Engineer: The target is a bacterial four-helix bundle protein: MFGFERLNLWKKSMSFVEEIYKISKSFPKEETFGVKMQIRRASISIVLNIAEGSGRKSKKEFSHFLTMAYGSLCEVISLLKICLTQKYISNKVYIKLYEKGEEIAKMLSGTKSKIFHSQLSTLNSKYKTSISQLSTLNSKLK

The starting antibody Fv, numbered sequentially along each chain, is: VH: QVQLVQSGAEVAKPGTSVKLSCKASGYTSTNFADQWVKQRPGQGLEWIGTIDTGNGEIGYAQKFQGKATLTADKSSKTVYMHLSSLASEDSAVYYCARWLKINGVNKEYWGQGTSVTVSS VL: DIVMTQSHLSMSTSLGDPVSITCKASQDIKILLAWYQQKPGQSPRRLIYSADTRDIGVPDRFTGSGAGTDFTFTISSVQAEDLAVYYCQQEYSEPYTFGGGTKLEIK

Structure prediction before any mutation:
């Protein structure tokens, strides 16, 4: 069992991909290589970035992959509006997926916030031995 | 070319019921969704309920639960609204609005309205 | 139920002038808002859906904007045939409630 498989963020993102595949199955044939392909690709990218980021040793690298996952989520949200206005999905489907997307966005932000606070906590625990080293590190983190 | 034709005006006594209809003419699919709307004289629009023949869902505003009943005949592309226990406040024009997809183009069509008058 | 508030019961404007009609939802409805026109003696006609998307055959002078709780319907240059009552309707959750309407008068 890989470590990312235990993450609630990854599990929620997998559920989101499953729903995107379900609702896009009935899209018009002319969208096979259009909106259908694009929304599926973007939804998968969310999951893949979370999984890849979770396997990195560097907290900075993990945070970068979470930022990329958020970018892919924004792409899905934009494609959902197109699907709504083209009437490929119902209002109820749009609301459900939009709210699932908001939940994932909140979890991405919360995970990034934990990474940032963990970095500050590590720097603060070293404060007792070097004030000038902490000051230098704080300026480099900007 | 596509028209929604609603049934004719109704005059009814209090306590009775009426059944209104809304039928598409022209080209339509068998999967469609209606919303039904009430408008009292000089008043605004009031949502009654919806019926979706594609997924079978029916919903009503709480005010109209028990008052209005929506049913559909998909083969004739007709929706019926039954109004029960008529009272003076049920005197209004009743509209159907239907979502139709024709040649890849989605459009909402409105019937001409059915006037219901409840008088003793 | 989601309350849709149109703050102006009526508005007067001159031919050729722009006019904007507002609609406020009692909760976040995302972009799930439609605008309707009802001319005297006629059935309602949908002009805008999903906040900003014109229905087929609707002239470019009619636009919609907004998201969340605050929505605006604009006629860029009012014409004589625009004399009507304008309603917003939320399509977010049942019951799909209408605003009270704003009557546009042309002077």
């Amino acid at each position: 069992m890989f470590g990312f498989e235990r993450l609630n963020l990854w599990k929620k993102s997998m559920s989101f991909v499953e729903e995107i595949y379900k609702i896009s199955k009935s899209f018009p044939k002319e969208e096979t290589f259009g909106v259908k392909m694009q929304i599926r690709r973007a939804s998968i990218s969310i999951v893949l970035n979370i999984a890849e980021g979770s396997g990195r040793k560097s907290k900075k690298e993990f945070s970068h992959f979470l930022t990329m996952a958020y970018g892919s989520l924004c792409e899905v949200i934009s494609l959902l509006k197109i699907c709504l206005t083209q009437k490929y999905i119902s209002n109820k489907v749009y609301i459900k997926l939009y709210e699932k997307g908001e939940e994932i966005a909140k979890m991405l932000s919360g995970t990034k916030s934990k990474i940032f606070h963990s970095q500050l906590s590590t720097l603060n625990s070293k404060y007792k031995t070097s004030i000038s080293q902490l000051s230098t590190l704080n300026s480099k983190l900007k | 070319q596509v028209q929604l034709v609603q049934s004719g005006a109704e005059v009814a006594k209090p306590g009775t019921s009426v059944k209104l209809s809304c039928k598409a003419s022209g080209y339509t699919s068998t999967n469609f969704a209606d919303q039904w709307v009430k408008q009292r004289p000089g008043q605004g629009l009031e949502w009654i309920g919806t019926i979706d023949t594609g997924n079978g869902e029916i919903g009503y505003a709480q005010k109209f639960q028990g008052k209005a009943t929506l049913t559909a005949d998909k083969s004739s592309k007709t929706v019926y609204m039954h109004l029960s226990s008529l009272a003076s406040e049920d005197s209004a024009v009743y509209y159907c609005a239907r979502w139709l997809k024709i040649n890849g183009v989605n459009k909402e069509y409105w019937g001409q309205g059915t006037s219901v008058t409840v008088s003793s | 139920d989601i309350v849709m508030t149109q703050s102006h019961l009526s508005m007067s404007t001159s031919l050729g002038d722009p006019v904007s009609i507002t609609c406020k939802a009692s909760q976040d409805i995302k972009i799930l808002l439609a605008w309707y026109q009802q001319k005297p003696g006629q059935s309602p006609r949908r002009l805008i859906y999903s906040a900003d998307t014109r229905d087929i055959g609707v002239p470019d002078r009619f636009t919609g904007s907004g998201a969340g709780t605050d929505f605006t319907f604009t006629i860029s240059s009012v014409q004589a045939e625009d004399l009507a009552v304008y309603y917003c309707q939320q399509e977010y959750s049942e019951p799909y409630t209408f605003g009270g309407g704003t009557k546009l008068e042309i002077k």

Where do they meet?

Analyst: On the target's helical surface around Leu84, Thr85, Tyr94 and Ile95, with Lys81, Lys92 and the loop residue Lys87 supplying positive charge. All structures and binding outcomes here are computed, not measured.

Engineer: The first step is light-chain Tyr92→Ala. The tyrosine rests on target Ile95 and hydrogen-bonds to Glu99. Keep it or drop it?

Analyst: Drop it; predicted binding suffers badly. No reliable pose emerges, probably because alanine offers neither ring nor hydroxyl.

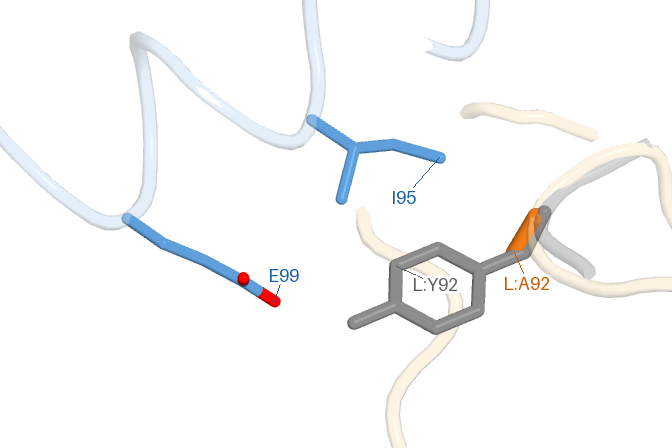
Light-chain Tyr92→Ala overlaid on the earlier pose, with the old side chain gray, the new orange, and target Ile95 and Glu99 blue. The close-ups each come from a single predicted structure, whose polar contacts are dashed; the discussion ignores those that don't recur across predictions.

Engineer: Light-chain Lys30 lies against target Tyr98. Is Lys30→His worth pursuing?

Analyst: No, it is predicted to bind far worse, with no dependable placement. Histidine may lack the reach or charge to suit this spot.

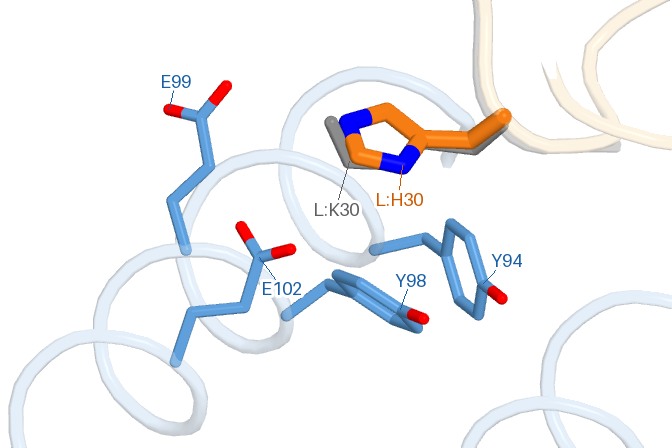
Light-chain Lys30→His overlaid on the earlier pose, near target Tyr98, Glu99 and Glu102.

Engineer: Next come light-chain Ile31→Leu, Ser50→Asn and Tyr92→Phe. The isoleucine touches target Lys81, Leu84 and Tyr94, the serine grazes Leu84 and Thr85, and the tyrosine meets Ile95 and Glu99. Weaker or stronger?

Analyst: Much weaker in the prediction, and the pose is uncertain. Phenylalanine cannot hydrogen-bond to target Glu99, but any of these mutations could be responsible.

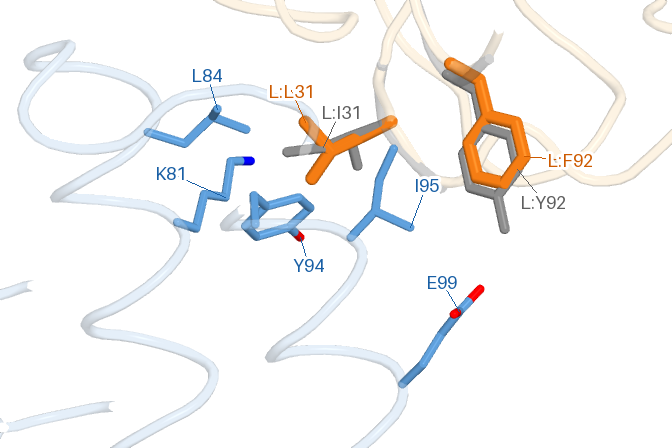
Light-chain Ile31→Leu and Tyr92→Phe with target Lys81, Leu84, Tyr94, Ile95 and Glu99.

Engineer: Light-chain Asp55 has no lasting target contact. How does Asp55→Glu affect recognition?

Analyst: Predicted recognition looks essentially the same. Glutamate keeps the charge and likewise finds no partner, so the starting sequence remains the working design.

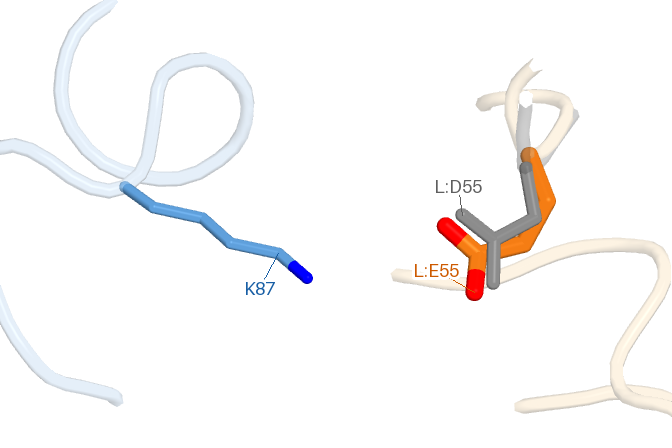
Light-chain Asp55→Glu with target Lys87.

Engineer: Would you keep light-chain Ser50→Gln, where serine skims target Leu84 and Thr85?

Analyst: Drop it; modelled binding falls sharply, and no convincing pose forms. A long polar amide may suit this largely nonpolar patch poorly.

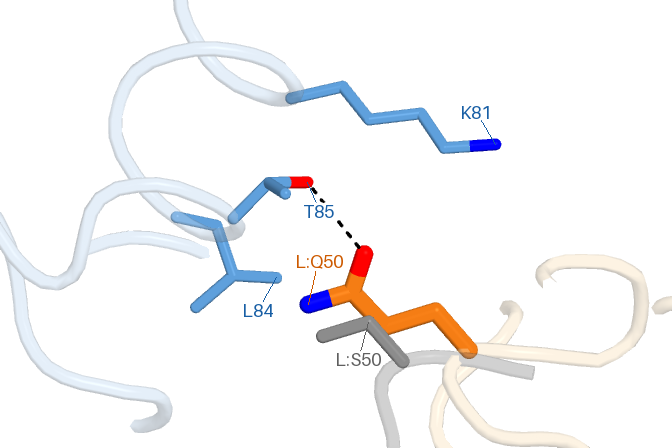
Light-chain Ser50→Gln with target Lys81, Leu84 and Thr85.

Engineer: Now take light-chain Tyr49→Arg, Ser50→Ile and Glu91→Tyr. Beside that same serine, the tyrosine touches target Thr85 and Lys87 and hydrogen-bonds to Thr85's backbone. The glutamate has a backbone hydrogen bond with target Asn91. Worth pursuing?

Analyst: No, expected binding is far worse, with no trustworthy pose. Arginine near target Lys87 may be repelled, though this step cannot separate the mutations.

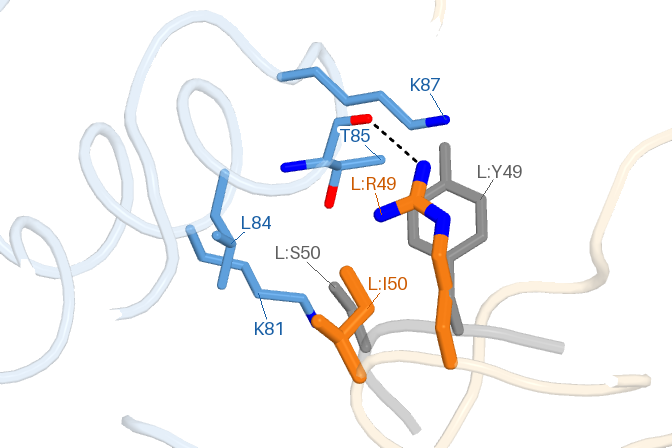
Light-chain Tyr49→Arg and Ser50→Ile with target Leu84, Thr85 and Lys87.

Engineer: Weaker or stronger with light-chain Ser50→Ile alone, at that faint contact with target Leu84 and Thr85?

Analyst: Much stronger, as predicted, and it becomes the working design. Isoleucine settles against both residues, while light-chain Ile31 and Leu32 give up target Leu84, and light-chain Tyr49 stops leaning on target Thr85. A branched hydrocarbon probably covers this patch better. The previous step's loss therefore seems to involve one or both accompanying mutations.

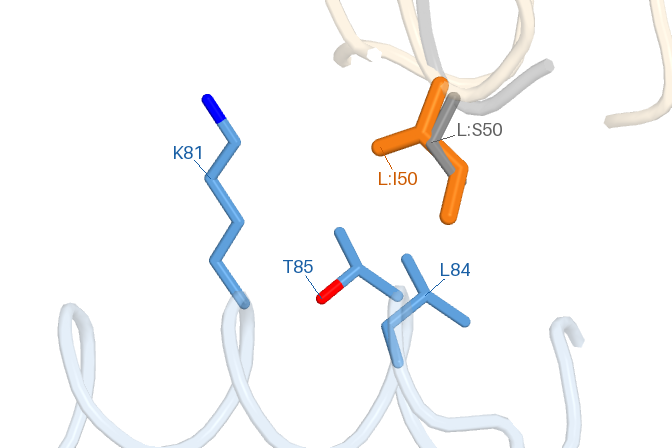
Light-chain Ser50→Ile with target Lys81, Leu84 and Thr85.

Engineer: On that design, how do heavy-chain Leu100→Val, Lys101→Arg and Asn106→Pro affect recognition? The first two positions lack stable contacts, and the asparagine now just brushes target Gln86.

Analyst: Predicted recognition improves, and all three carry forward. Arginine hydrogen-bonds to the backbones of target Gln86 and Lys87 and lies against Tyr88. Proline meets target Gln86 and Lys87, valine stays unengaged, and light-chain Tyr49 rests on target Thr85 again. A closer grip on the loop plausibly helps, though no single mutation can take credit.

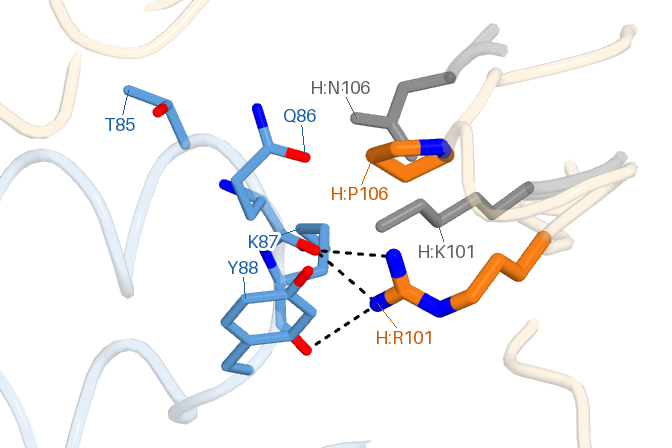
Heavy-chain Asn106→Pro and Lys101→Arg with target Gln86, Lys87 and Tyr88.

Engineer: Next are heavy-chain Ala33→Asp and Asn55→Thr, neither site regularly touching the target, plus light-chain Glu91→Leu, at the backbone bond to target Asn91. Keep or drop?

Analyst: Keep all three; computed binding improves. Aspartate forms a salt bridge with target Lys87, leucine preserves the backbone bond, and threonine finds no partner. Heavy-chain Arg101 trades its bond to target Lys87's backbone for packing there and another bond to Gln86. Heavy-chain Pro106 leaves target Lys87, and light-chain Lys30 loses a salt bridge to target Glu99. The new charge pair may outweigh those losses, but it isn't tested alone.

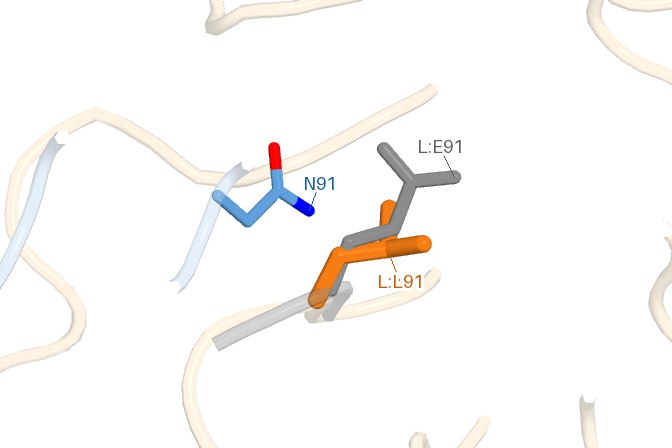
Light-chain Glu91→Leu with target Asn91.

Engineer: Are heavy-chain Trp99→Glu and Pro106→Tyr with light-chain Ile50→His worth pursuing? The tryptophan touches target Lys87, the proline Gln86, and the isoleucine Lys81, Leu84 and Thr85.

Analyst: No, predicted binding is far worse. Glutamate pairs with target Lys87 and tyrosine touches it, but heavy-chain Asp33 loses its bridge, and heavy-chain Arg101 its bonds to target Gln86. Histidine retains only target Leu84. New bridges from light-chain Lys30 to target Glu99 and Glu102 apparently cannot compensate.

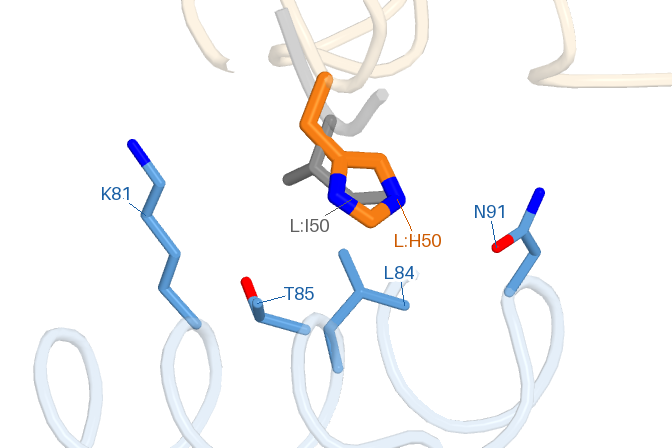
Light-chain Ile50→His with target Lys81, Leu84, Thr85 and Asn91.

Engineer: Consider heavy-chain Pro106→Gly with light-chain Leu32→Met and Tyr49→Leu. The proline meets target Gln86, the original leucine Asn91, Tyr94 and Ile95, and the tyrosine Thr85. Weaker or stronger?

Analyst: Far weaker, as modelled. Methionine adds target Leu84, but glycine and the new leucine disengage. Light-chain Ile50 also loses target Thr85, and heavy-chain Glu57 its salt bridge to target Lys92. The loosened hold around target Thr85 and Gln86 probably contributes.

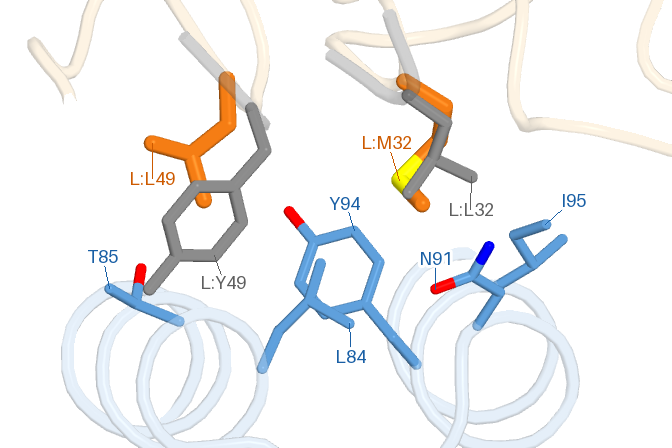
Light-chain Leu32→Met and Tyr49→Leu with target Leu84, Thr85, Tyr94 and Ile95.

Engineer: What happens to recognition with heavy-chain Arg101→Tyr and light-chain Leu32→Asp and Ile50→Pro? The arginine holds target Gln86 through Tyr88, and the others cover the patches around target Ile95 and Leu84.

Analyst: Predicted recognition suffers greatly, leaving no credible pose. Lost hydrogen bonds, a charge against nonpolar surface and proline's backbone constraint are all possible causes.

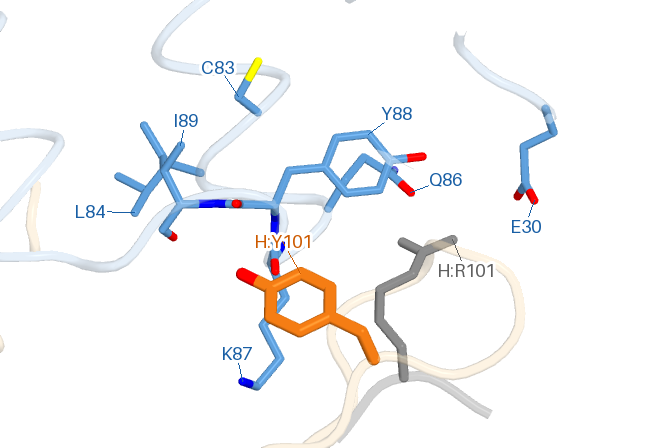
Heavy-chain Arg101→Tyr overlaid on the earlier pose, near target Gln86, Lys87 and Tyr88.

Engineer: Keep or drop heavy-chain Phe32→Tyr, Asp33→Phe and Trp99→Lys? The original phenylalanine has no regular partner, while the other two engage target Lys87.

Analyst: Drop them; expected binding falls steeply. None of the new side chains holds the target. Removing an acid and adding a positive charge likely makes this region inhospitable to target Lys87.

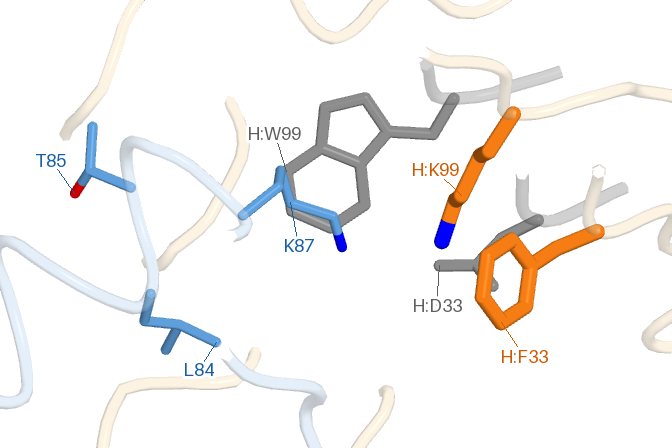
Heavy-chain Trp99→Lys and Asp33→Phe with target Leu84, Thr85 and Lys87.

Engineer: Are heavy-chain Phe32→Asp and Trp99→Asp with light-chain Ile50→Phe worth pursuing? They replace that unengaged phenylalanine, the tryptophan on target Lys87, and the isoleucine on Lys81, Leu84 and Thr85.

Analyst: No, computed binding is much worse. Heavy-chain Asp99 bridges to target Lys87 while heavy-chain Asp33 lets go, so a second acid again seems merely to replace the first. The new phenylalanine touches target Leu84, Thr85 and Asn91 but misses Lys81, perhaps a poorer fit.

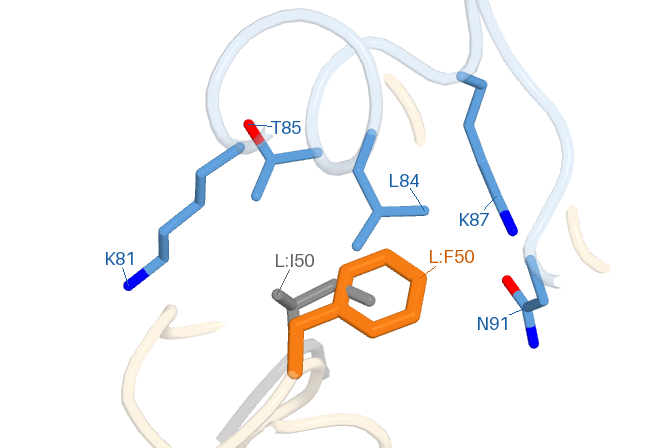
Light-chain Ile50→Phe with target Lys81, Leu84, Thr85 and Asn91.

Engineer: Now take heavy-chain Asp33→Glu with light-chain Leu32→Phe and Leu91→Glu. The old residues respectively pair with target Lys87, cover Asn91, Tyr94 and Ile95, and make the backbone bond with Asn91. Weaker or stronger?

Analyst: Much weaker by prediction. Heavy-chain Glu33 misses the salt bridge, suggesting that length matters as well as charge. Phenylalanine adds target Leu84 and the backbone bond survives, but light-chain Arg46 sits near target Lys87, a possible repulsion.

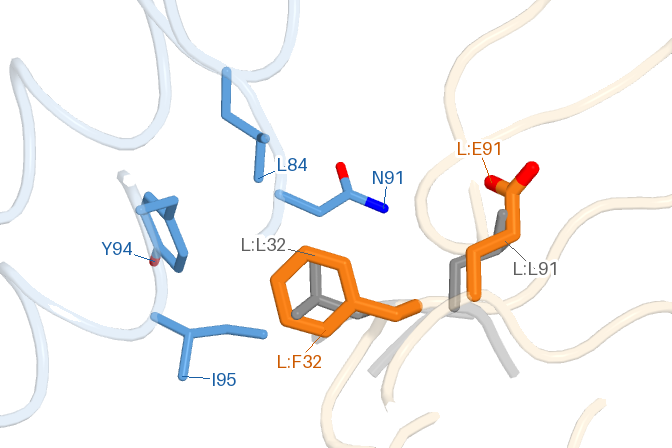
Light-chain Leu32→Phe and Leu91→Glu with target Leu84, Asn91, Tyr94 and Ile95.

Engineer: How does light-chain Leu32→Phe alone affect recognition, given leucine's contacts with target Asn91, Tyr94 and Ile95?

Analyst: Modelled recognition suffers, though less severely. The ring swaps target Asn91 for Tyr98. Light-chain Lys30 leaves target Tyr98 for bridges to Glu99 and Glu102, and light-chain Ile31 loses target Lys81. The extra bulk probably displaces its neighbours.

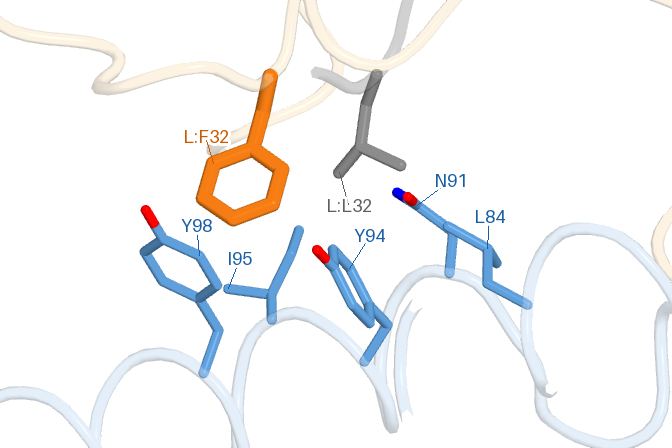
Light-chain Leu32→Phe with target Asn91, Tyr94, Ile95 and Tyr98.

Engineer: Which design comes out best?

Analyst: The one combining light-chain Ser50→Ile and Glu91→Leu with heavy-chain Ala33→Asp, Asn55→Thr, Leu100→Val, Lys101→Arg and Asn106→Pro. It is predicted to bind far better than the start, with a confidently modelled interface.

Its sequence is: VH: QVQLVQSGAEVAKPGTSVKLSCKASGYTSTNFDDQWVKQRPGQGLEWIGTIDTGTGEIGYAQKFQGKATLTADKSSKTVYMHLSSLASEDSAVYYCARWVRINGVPKEYWGQGTSVTVSS VL: DIVMTQSHLSMSTSLGDPVSITCKASQDIKILLAWYQQKPGQSPRRLIYIADTRDIGVPDRFTGSGAGTDFTFTISSVQAEDLAVYYCQQLYSEPYTFGGGTKLEIK

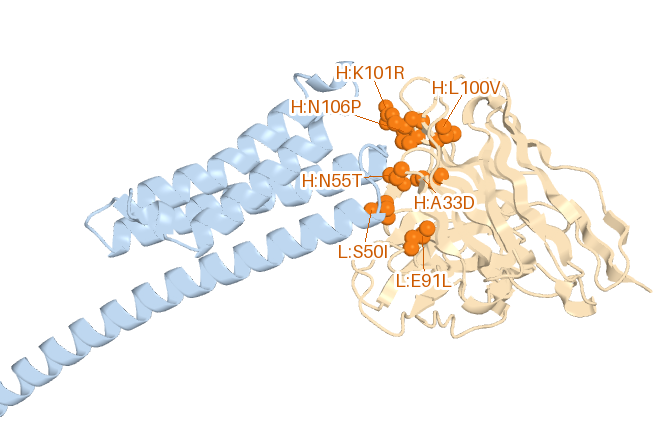
The final complex, with the target pale blue, the binder pale orange and the mutated side chains as orange spheres.

Engineer: What does this target want from a binder?

Analyst: On the helical surface, the predictions favor medium-sized aliphatic side chains: light-chain Ile50 over target Leu84 and Thr85, and light-chain Leu32 over target Tyr94 and Ile95. They also favor light-chain Lys30's long side chain along target Tyr98, and light-chain Tyr92's ring and hydroxyl at target Ile95 and Glu99. Single mutations support each choice.

At the loop, grouped mutations point to a short acid and an aromatic, heavy-chain Asp33 and Trp99, around target Lys87, with heavy-chain Arg101 donating hydrogen bonds to target Gln86 and heavy-chain Pro106 nestling beside it. Light-chain Tyr49 holds target Thr85, while light-chain Asp52 and heavy-chain Glu57 pair with target Lys81 and Lys92.

The predictions disfavor glutamine at light-chain position 50, a bulky ring at light-chain position 32, and combinations that put a charge in place of heavy-chain Trp99. New salt bridges appear to be a poor trade when they cost existing packing and hydrogen bonds.